The target is a ricin B lectin domain-containing protein from Cuscuta subgen. Cuscuta.

Target sequence: MKTIPILDDDRPKVVDHSKHHYHHHHHYYHYDQLTCHGSVDIQPKPKTYCVHCKADSSYALTDREGTVILALADPTDPCQVWFRDDSLSVHVKDEHGFSSFVLVNKGSGRALKHPSGAGQRVELLRYDRGALLDGSTLWTAAGEEEYKAVRLQNNVRLNMDAFGGVKESGGVHGGTTIGVWEWNGGDNQLWKFVPN

Starting nanobody, numbered sequentially along the chain: QVQLQESGGGLVQAGGSLRLSCAASGSISSDNTMGWYRQAPGKQRELLASILSNGITFYADSVKDRFTISRDNAKNTVYLQINSLKPEDTAVYYCNSARALEGGGIEEYWGQGTQVTVSS

This is the structural model for those sequences.
Amino acid sequence: MKTIPILDDDRPKVVDHSKHHYHHHHHYYHYDQLTCHGSVDIQPKPKTYCVHCKADSSYALTDREGTVILALADPTDPCQVWFRDDSLSVHVKDEHGFSSFVLVNKGSGRALKHPSGAGQRVELLRYDRGALLDGSTLWTAAGEEEYKAVRLQNNVRLNMDAFGGVKESGGVHGGTTIGVWEWNGGDNQLWKFVPN
Amino acid sequence: QVQLQESGGGLVQAGGSLRLSCAASGSISSDNTMGWYRQAPGKQRELLASILSNGITFYADSVKDRFTISRDNAKNTVYLQINSLKPEDTAVYYCNSARALEGGGIEEYWGQGTQVTVSS
Repeated sequence: MKTIPILDDDRPKVVDHSKHHYHHHHHYYHYDQLTCHGSVDIQPKPKTYCVHCKADSSYALTDREGTVILALADPTDPCQVWFRDDSLSVHVKDEHGFSSFVLVNKGSGRALKHPSGAGQRVELLRYDRGALLDGSTLWTAAGEEEYKAVRLQNNVRLNMDAFGGVKESGGVHGGTTIGVWEWNGGDNQLWKFVPN
Repeated sequence: QVQLQESGGGLVQAGGSLRLSCAASGSISSDNTMGWYRQAPGKQRELLASILSNGITFYADSVKDRFTISRDNAKNTVYLQINSLKPEDTAVYYCNSARALEGGGIEEYWGQGTQVTVSS
């Protein structure tokens, strides 16, 4: 297994380690003030995102007190910021070869878990050192545009879906619940990962 | 260059246990994810378990209740405890070390494998 395609073009670049300016980047200055880290090995690019639904991009994926919903985007709300952990992608892909990832809510520290079947809501589970992951926490994303389908790693026919979010049913709104459904191409099944 | 050497395989009765070890020669990057795979004759190689550099583990559904992966970074060694063995677990077991490369590829290394044979 030599090369696996990666379809996420929105990743920020790795900031450098030459010394240039901070990244100038974010901490490239010296001990005359607050530096730190000596020649810092630059931290990996941030892998945190807000996740917006194409059906109405003013709404973002949110852990609201243990329930996953859409809420009006609020960049100051850590419960709308998700860490995308793709460390397992080197071993786990979906059946089409797309890389797997876990989505972990920054505000709550819980990972997004898919349910066993269509029509059911997504769930959350604790994500900490020593956590035991299985296939229910792995998703893949497919698409070469800014909006992607987010599928169950172990069943790419099922996708993250904003329930009831089609125009014929009134669209998405604050409180729209998120679950999984068979792929149908609807805007309520398409998601944009916006770096945070 | 990393080289991986598995050990601990052998013949065991059904219901028994083995502990497989994978020793790495050379430095393993802090980015590396380690894993165990197996391959039975005529079948595709399958992932059994992975352990990330931060200690988080993943298991394939088929083994998650019986197998445990762990690592000892001071010894550059990864272990797989395999319990409640069944004849269907008979296979060659392979260790893998992998990391994502900047730019999207994967660098990986494989061991030569260790045979596990489970008798009924």

All structures and binding effects described here come from computer prediction, not from experiments.

What happens when the starting nanobody, the first template, takes p.Phe58Leu and p.Gly105Ala? Phe58 in CDR2 lies against the target's Leu88, Val92, Leu133, Asp134 and Leu138, while Gly105 in CDR3 has no lasting contact. The variant is predicted to bind far worse and has no reliable placement. Losing the ring from a mostly hydrophobic patch is a plausible cause, though this pair cannot separate the changes.

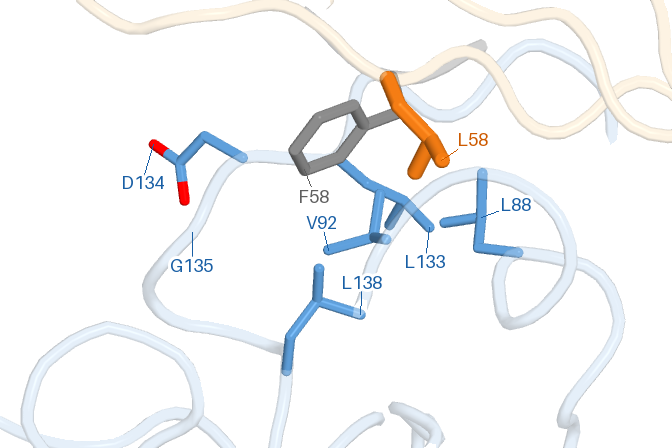
Here p.Phe58Leu is overlaid on the template's pose near Leu88, Val92 and Leu133, with the old side chain gray, the new one orange and target residues blue. These views use one predicted model apiece and draw its polar contacts as dashes; the text counts only contacts that most of the models share.

How does p.Asn54Thr fare in CDR2, where the asparagine only grazes the target's Arg129? Predicted binding stays about the same. Thr54 finds no stable partner, and the binder shifts, losing contacts from Thr33 to the target's His91 and from Phe58 to Leu133 and Asp134. The asparagine side chain seems to contribute little.

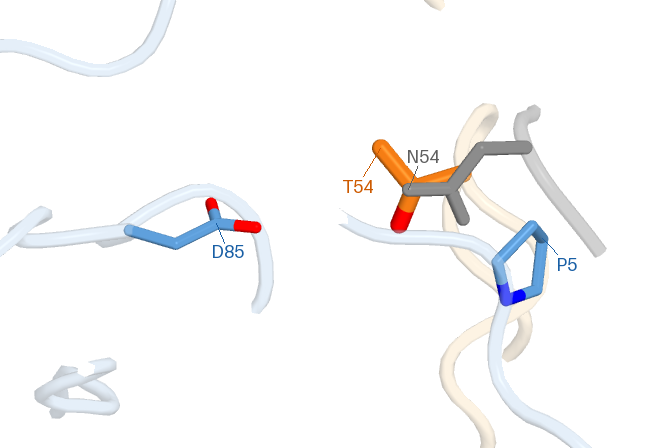
The change p.Asn54Thr is shown with target residues Pro5 and Asp85.

What about p.Ile56Val with p.Arg99Val? Ile56 in CDR2 rests on the target's Tyr127 and Leu133, and Arg99 in CDR3 brushes Val90. This variant is predicted to bind about as well as the template. Val56 keeps both partners and adds Ala131, while Val99 still only brushes Val90. The pose moves, costing Tyr59 its backbone hydrogen bond to the target's Leu133 and taking Phe58 and Asp61 away from Asp134. Either branched hydrophobic residue appears to suit position 56.

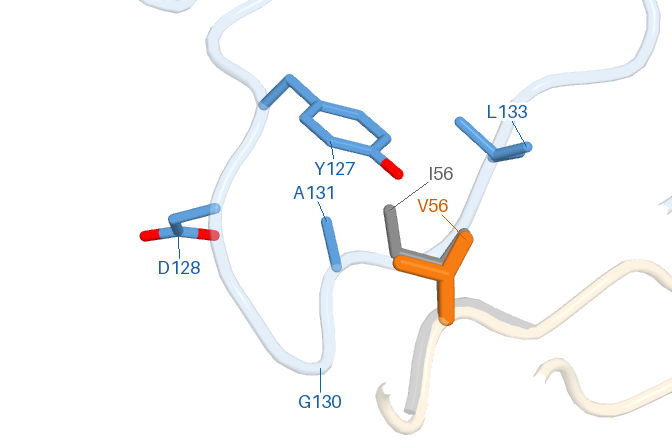
This view shows p.Ile56Val near Tyr127, Ala131 and Leu133, with the template laid onto the variant's pose.

What does p.Ser50Asn do to a CDR2 position that hydrogen-bonds to the target's His91? The variant is predicted to bind far worse, and no trustworthy pose emerges. Asparagine can also form hydrogen bonds, but it is larger and probably fits poorly beside a histidine already flanked by the binder's Tyr37, Leu47 and Asn96.

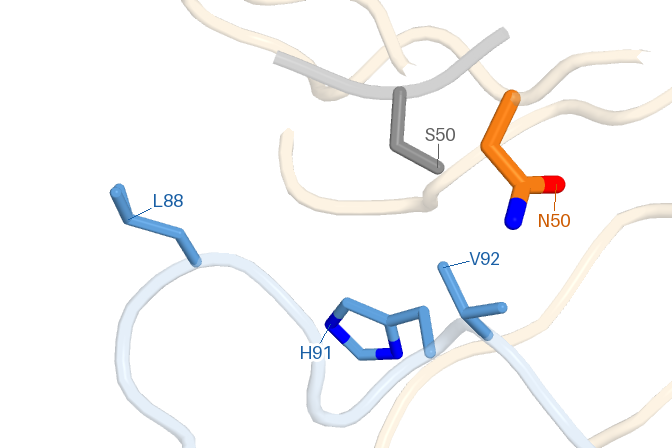
Target residues Leu88, His91 and Val92 are drawn with p.Ser50Asn.

How do p.Tyr59Val, p.Gly105Ser and p.Glu108Trp act together? Tyr59 in CDR2 leans on the target's Leu132 and shares a backbone hydrogen bond with Leu133; the two CDR3 residues have no steady partners. Far worse binding is predicted, with the placement uncertain. Valine may cover Leu132 less well than a ring, but either CDR3 change could also be responsible.

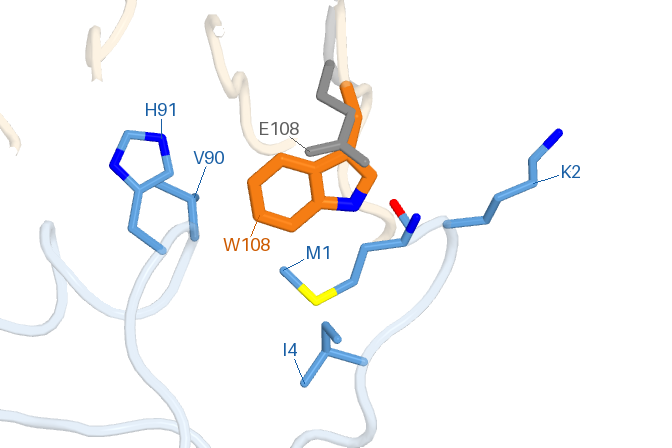
The change p.Glu108Trp is overlaid on the template's pose near Ile4, Val90 and His91.

What does p.Phe58Leu do alone, replacing the ring that meets the target's Leu88, Val92, Leu133, Asp134 and Leu138? It is predicted to bind far worse, again without a dependable pose. This change is therefore enough to account for the first variant's result. Since leucine is also hydrophobic, the patch probably needs the flat shape of a ring.

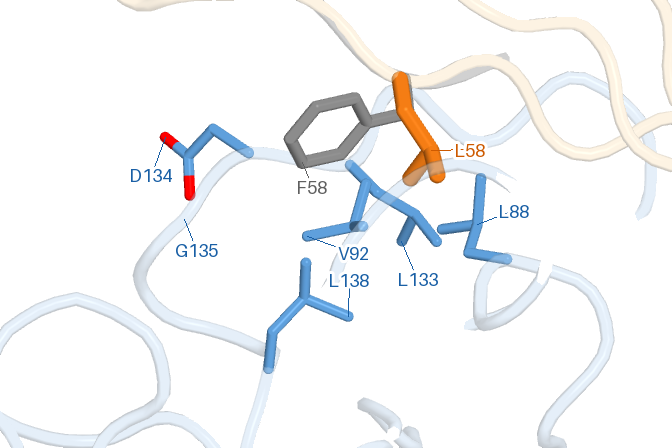
The single change p.Phe58Leu appears on the template's pose with Leu88, Val92, Leu133 and Leu138.

What follows from p.Met34Thr, p.Glu102Tyr and p.Gly104Phe? Met34 in CDR1 has only a glancing contact with the target's His91, and the other two, in CDR3, have no consistent contact. The combination is predicted to bind far worse and settles in no clear position. The contacts do not explain this. Residue 34 usually points into a nanobody's core, so disturbed folding is one possibility.

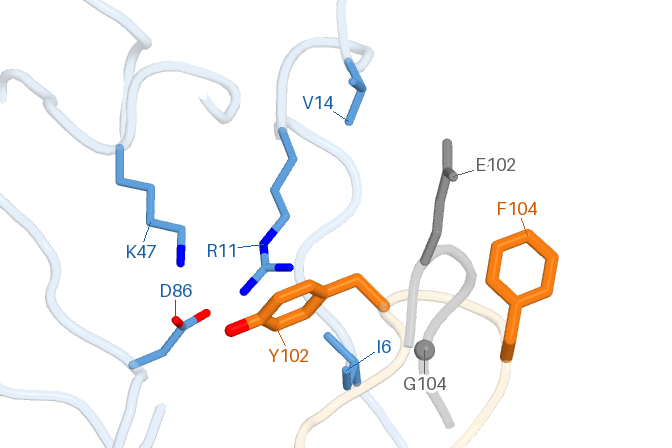
The changes p.Glu102Tyr and p.Gly104Phe are overlaid on the template's pose with Ile6, Arg11, Val14, Lys47 and Asp86.

What comes of p.Ser29Phe, p.Gly55Asp and p.Gly103Asp? Gly55 in CDR2 skims the target's Gly130, while Ser29 in CDR1 and Gly103 in CDR3 make no lasting contact. The variant is predicted to bind better and becomes the template, with all three changes. Asp55 forms a salt bridge with the target's Arg129, and Asn54 gains a backbone hydrogen bond to Gly130. Tyr59 loses its backbone bond to Leu133, and Asp61 no longer sits near the like-charged Asp134. Phe29 and Asp103 find no steady partners, making the salt bridge the likeliest explanation, though it is not isolated here.

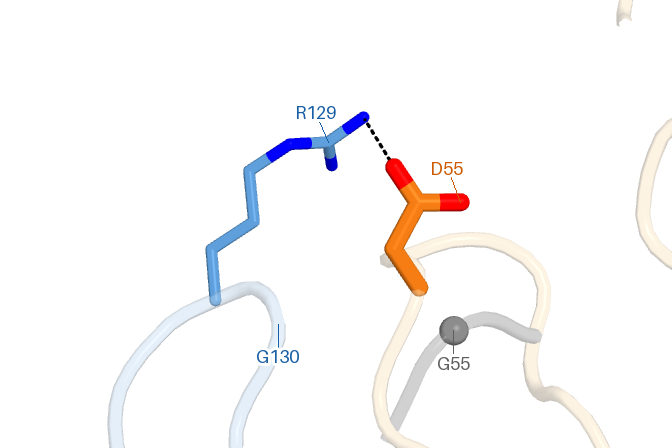
The change p.Gly55Asp is drawn beside the target's Arg129 and Gly130.

How does this template respond to p.Tyr59Trp, p.Asp103Gly and p.Gly105Tyr? Tyr59 contacts the target's Leu132, Asp103 has no regular partner, and Gly105 now grazes Lys13. Predicted binding is essentially unchanged, so the template stays. In a shifted pose, Trp59 keeps Leu132 and regains the backbone bond to Leu133, Tyr105 lies against Lys13 and Val15, and Gly103 remains free. Another aromatic residue seems acceptable at 59, but the added contacts bring no net gain.

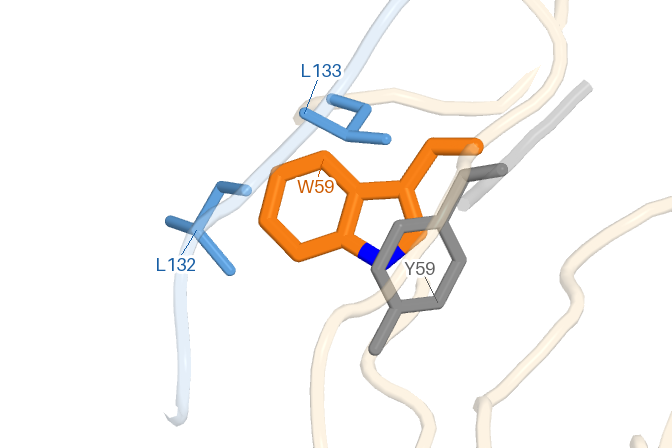
Target residues Leu132 and Leu133 accompany p.Tyr59Trp.

What is the effect of p.Gly35Asn with p.Arg99Ile? Gly35 in CDR1 lightly touches the target's His91, as Arg99 does Val90. The pair is predicted to bind far worse, leaving no credible pose. Valine at 99 was tolerated in an earlier variant, so suspicion falls on the side chain added at 35, which may crowd His91. Neither change is tried alone.

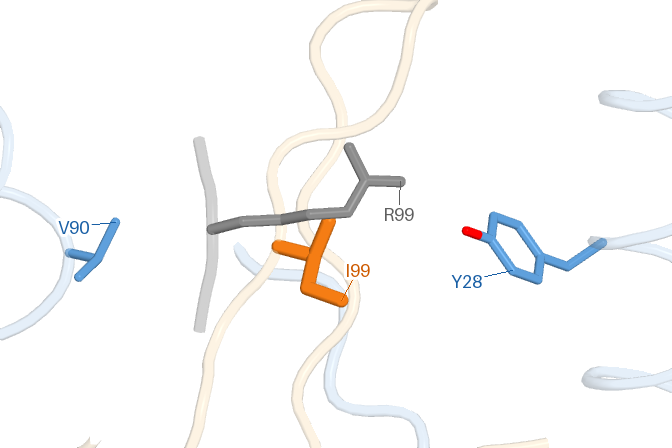
The change p.Arg99Ile is overlaid on the template's pose near Tyr28 and Val90.

What if p.Asp55Arg reverses the charge of the residue paired with the target's Arg129? The variant is predicted to bind worse. The salt bridge disappears, Arg55 merely skirts Gly130 and Ala131, and the binder moves, with Ser50 settling against His91. This single change supports the inference that a negative charge suits the position facing Arg129.

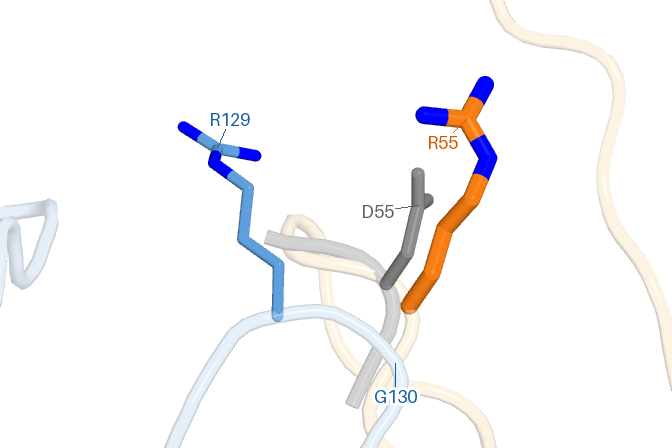
The change p.Asp55Arg is shown with Arg129 and Gly130 of the target.

Where do p.Phe58Met and p.Gly105Lys lead? In this template Phe58 sits against the target's Leu88, Val92 and Leu138, and Gly105 brushes Lys13. Binding is predicted to be far worse, and the pose is unresolved. Methionine, like leucine, lacks a ring, but a lysine placed near the target's Lys13 could also contribute through repulsion.

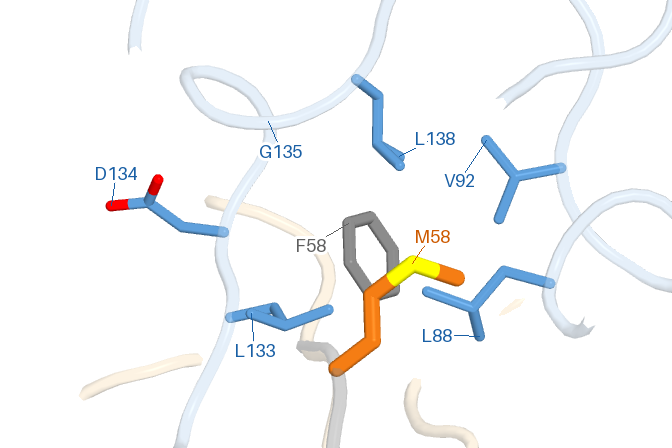
This overlay on the template's pose shows p.Phe58Met with Leu88, Val92 and Leu138.

How does p.Ile106Thr play out in CDR3? Here Ile106 contacts the target's Pro12, Val14 and Val90 and makes backbone hydrogen bonds with Lys13 and Val15. The variant is predicted to bind better and takes over as the template. Thr106 keeps only Val90. As the pose shifts, Glu107 leaves the target's His17 and Glu108 leaves Val14, while Ile56 gains Asp128. The lost contacts do not explain the gain; perhaps releasing the target's N-terminal stretch lets the main interface seat better.

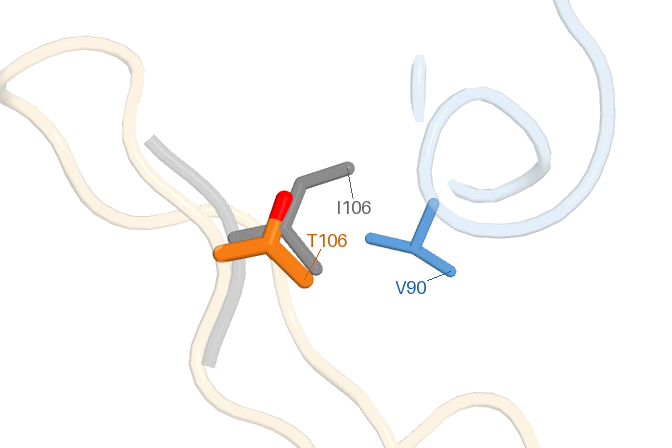
The change p.Ile106Thr appears beside Val90, with the previous template laid onto the variant's pose.

What results from p.Tyr59Lys and p.Asn96Gly? Tyr59 rests on the target's Leu132, and Asn96 in CDR3 hydrogen-bonds to His91. This variant is predicted to bind far worse and cannot be placed reliably. Glycine has no side chain to bond with His91, and lysine replaces an aromatic surface with a flexible, charged one, so either change could be the cause.

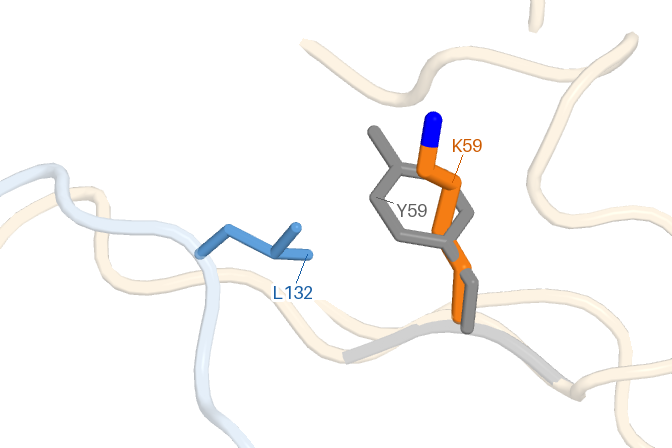
The change p.Tyr59Lys is overlaid on the template's pose next to Leu132.

What do p.Phe58His and p.Ala98Val do together? Phe58 meets the target's Leu88, Val92 and Leu138, and Ala98 in CDR3 meets Val90. The pair is predicted to bind better, and both changes enter the template. His58 contacts Leu88, Val92 and Leu133, while Val98 reaches His91 as well as Val90. With the shift in pose, Glu102 gains a backbone hydrogen bond to the target's Lys45, and Thr33 leaves Val90. Histidine retains the flat ring that leucine and methionine lack, and valine may fill its space more fully, but their shares of the gain are unknown.

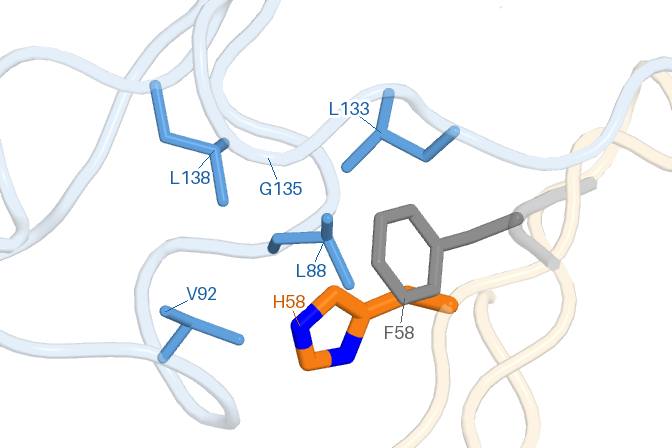
The change p.Phe58His is drawn with Leu88, Val92, Leu133 and Leu138.

What happens with p.Asp103Thr, given that Asp103 now lies against the target's Ile42? The variant is predicted to bind far worse, with no convincing pose. That contact alone does not explain the drop. Glycine was tolerated here in earlier templates, so threonine's branching may disturb the loop's present shape.

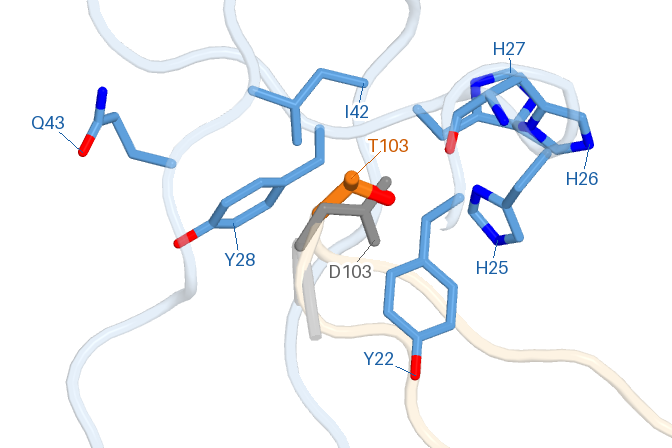
The change p.Asp103Thr is overlaid on the template's pose near His25, His26, His27 and Ile42.

Which design comes out best overall? It carries p.Ser29Phe, p.Gly55Asp, p.Phe58His, p.Ala98Val, p.Gly103Asp and p.Ile106Thr, and is predicted to bind far better than the starting nanobody, with a confidently modelled interface.

Final sequence: QVQLQESGGGLVQAGGSLRLSCAASGSIFSDNTMGWYRQAPGKQRELLASILSNDITHYADSVKDRFTISRDNAKNTVYLQINSLKPEDTAVYYCNSVRALEDGGTEEYWGQGTQVTVSS

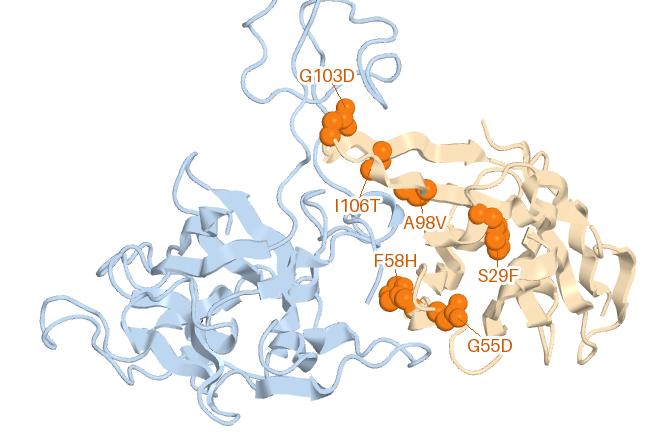
The whole final complex shows the target in pale blue, the binder in pale orange and side chains that differ from the start as orange spheres.

What, then, does this target want from a binder? The predictions favor a close fit around its helical Val90 and His91. The binder's Ser50 and Asn96 supply hydrogen bonds to His91, Tyr37 and Leu47 flank it, and compact Val98 and Thr106 meet Val90. A flat ring at binder position 58 suits the patch around the target's Leu88, Val92 and Leu133.

Along the target's loop from Tyr127 to Leu133, the predictions favor an acidic residue at binder position 55 facing Arg129, a branched hydrophobic residue at 56 and, less certainly, an aromatic one at 59 against Leu132. Backbone hydrogen bonds from the binder's Asn54 and Thr57 hold the same loop.

The single changes argue against asparagine at 50, arginine at 55, leucine at 58 and threonine at 103. Changes at 34, 35 and 96 warrant caution, though they appear only in combinations. Extra contacts with the target's N-terminal stretch bring no predicted advantage.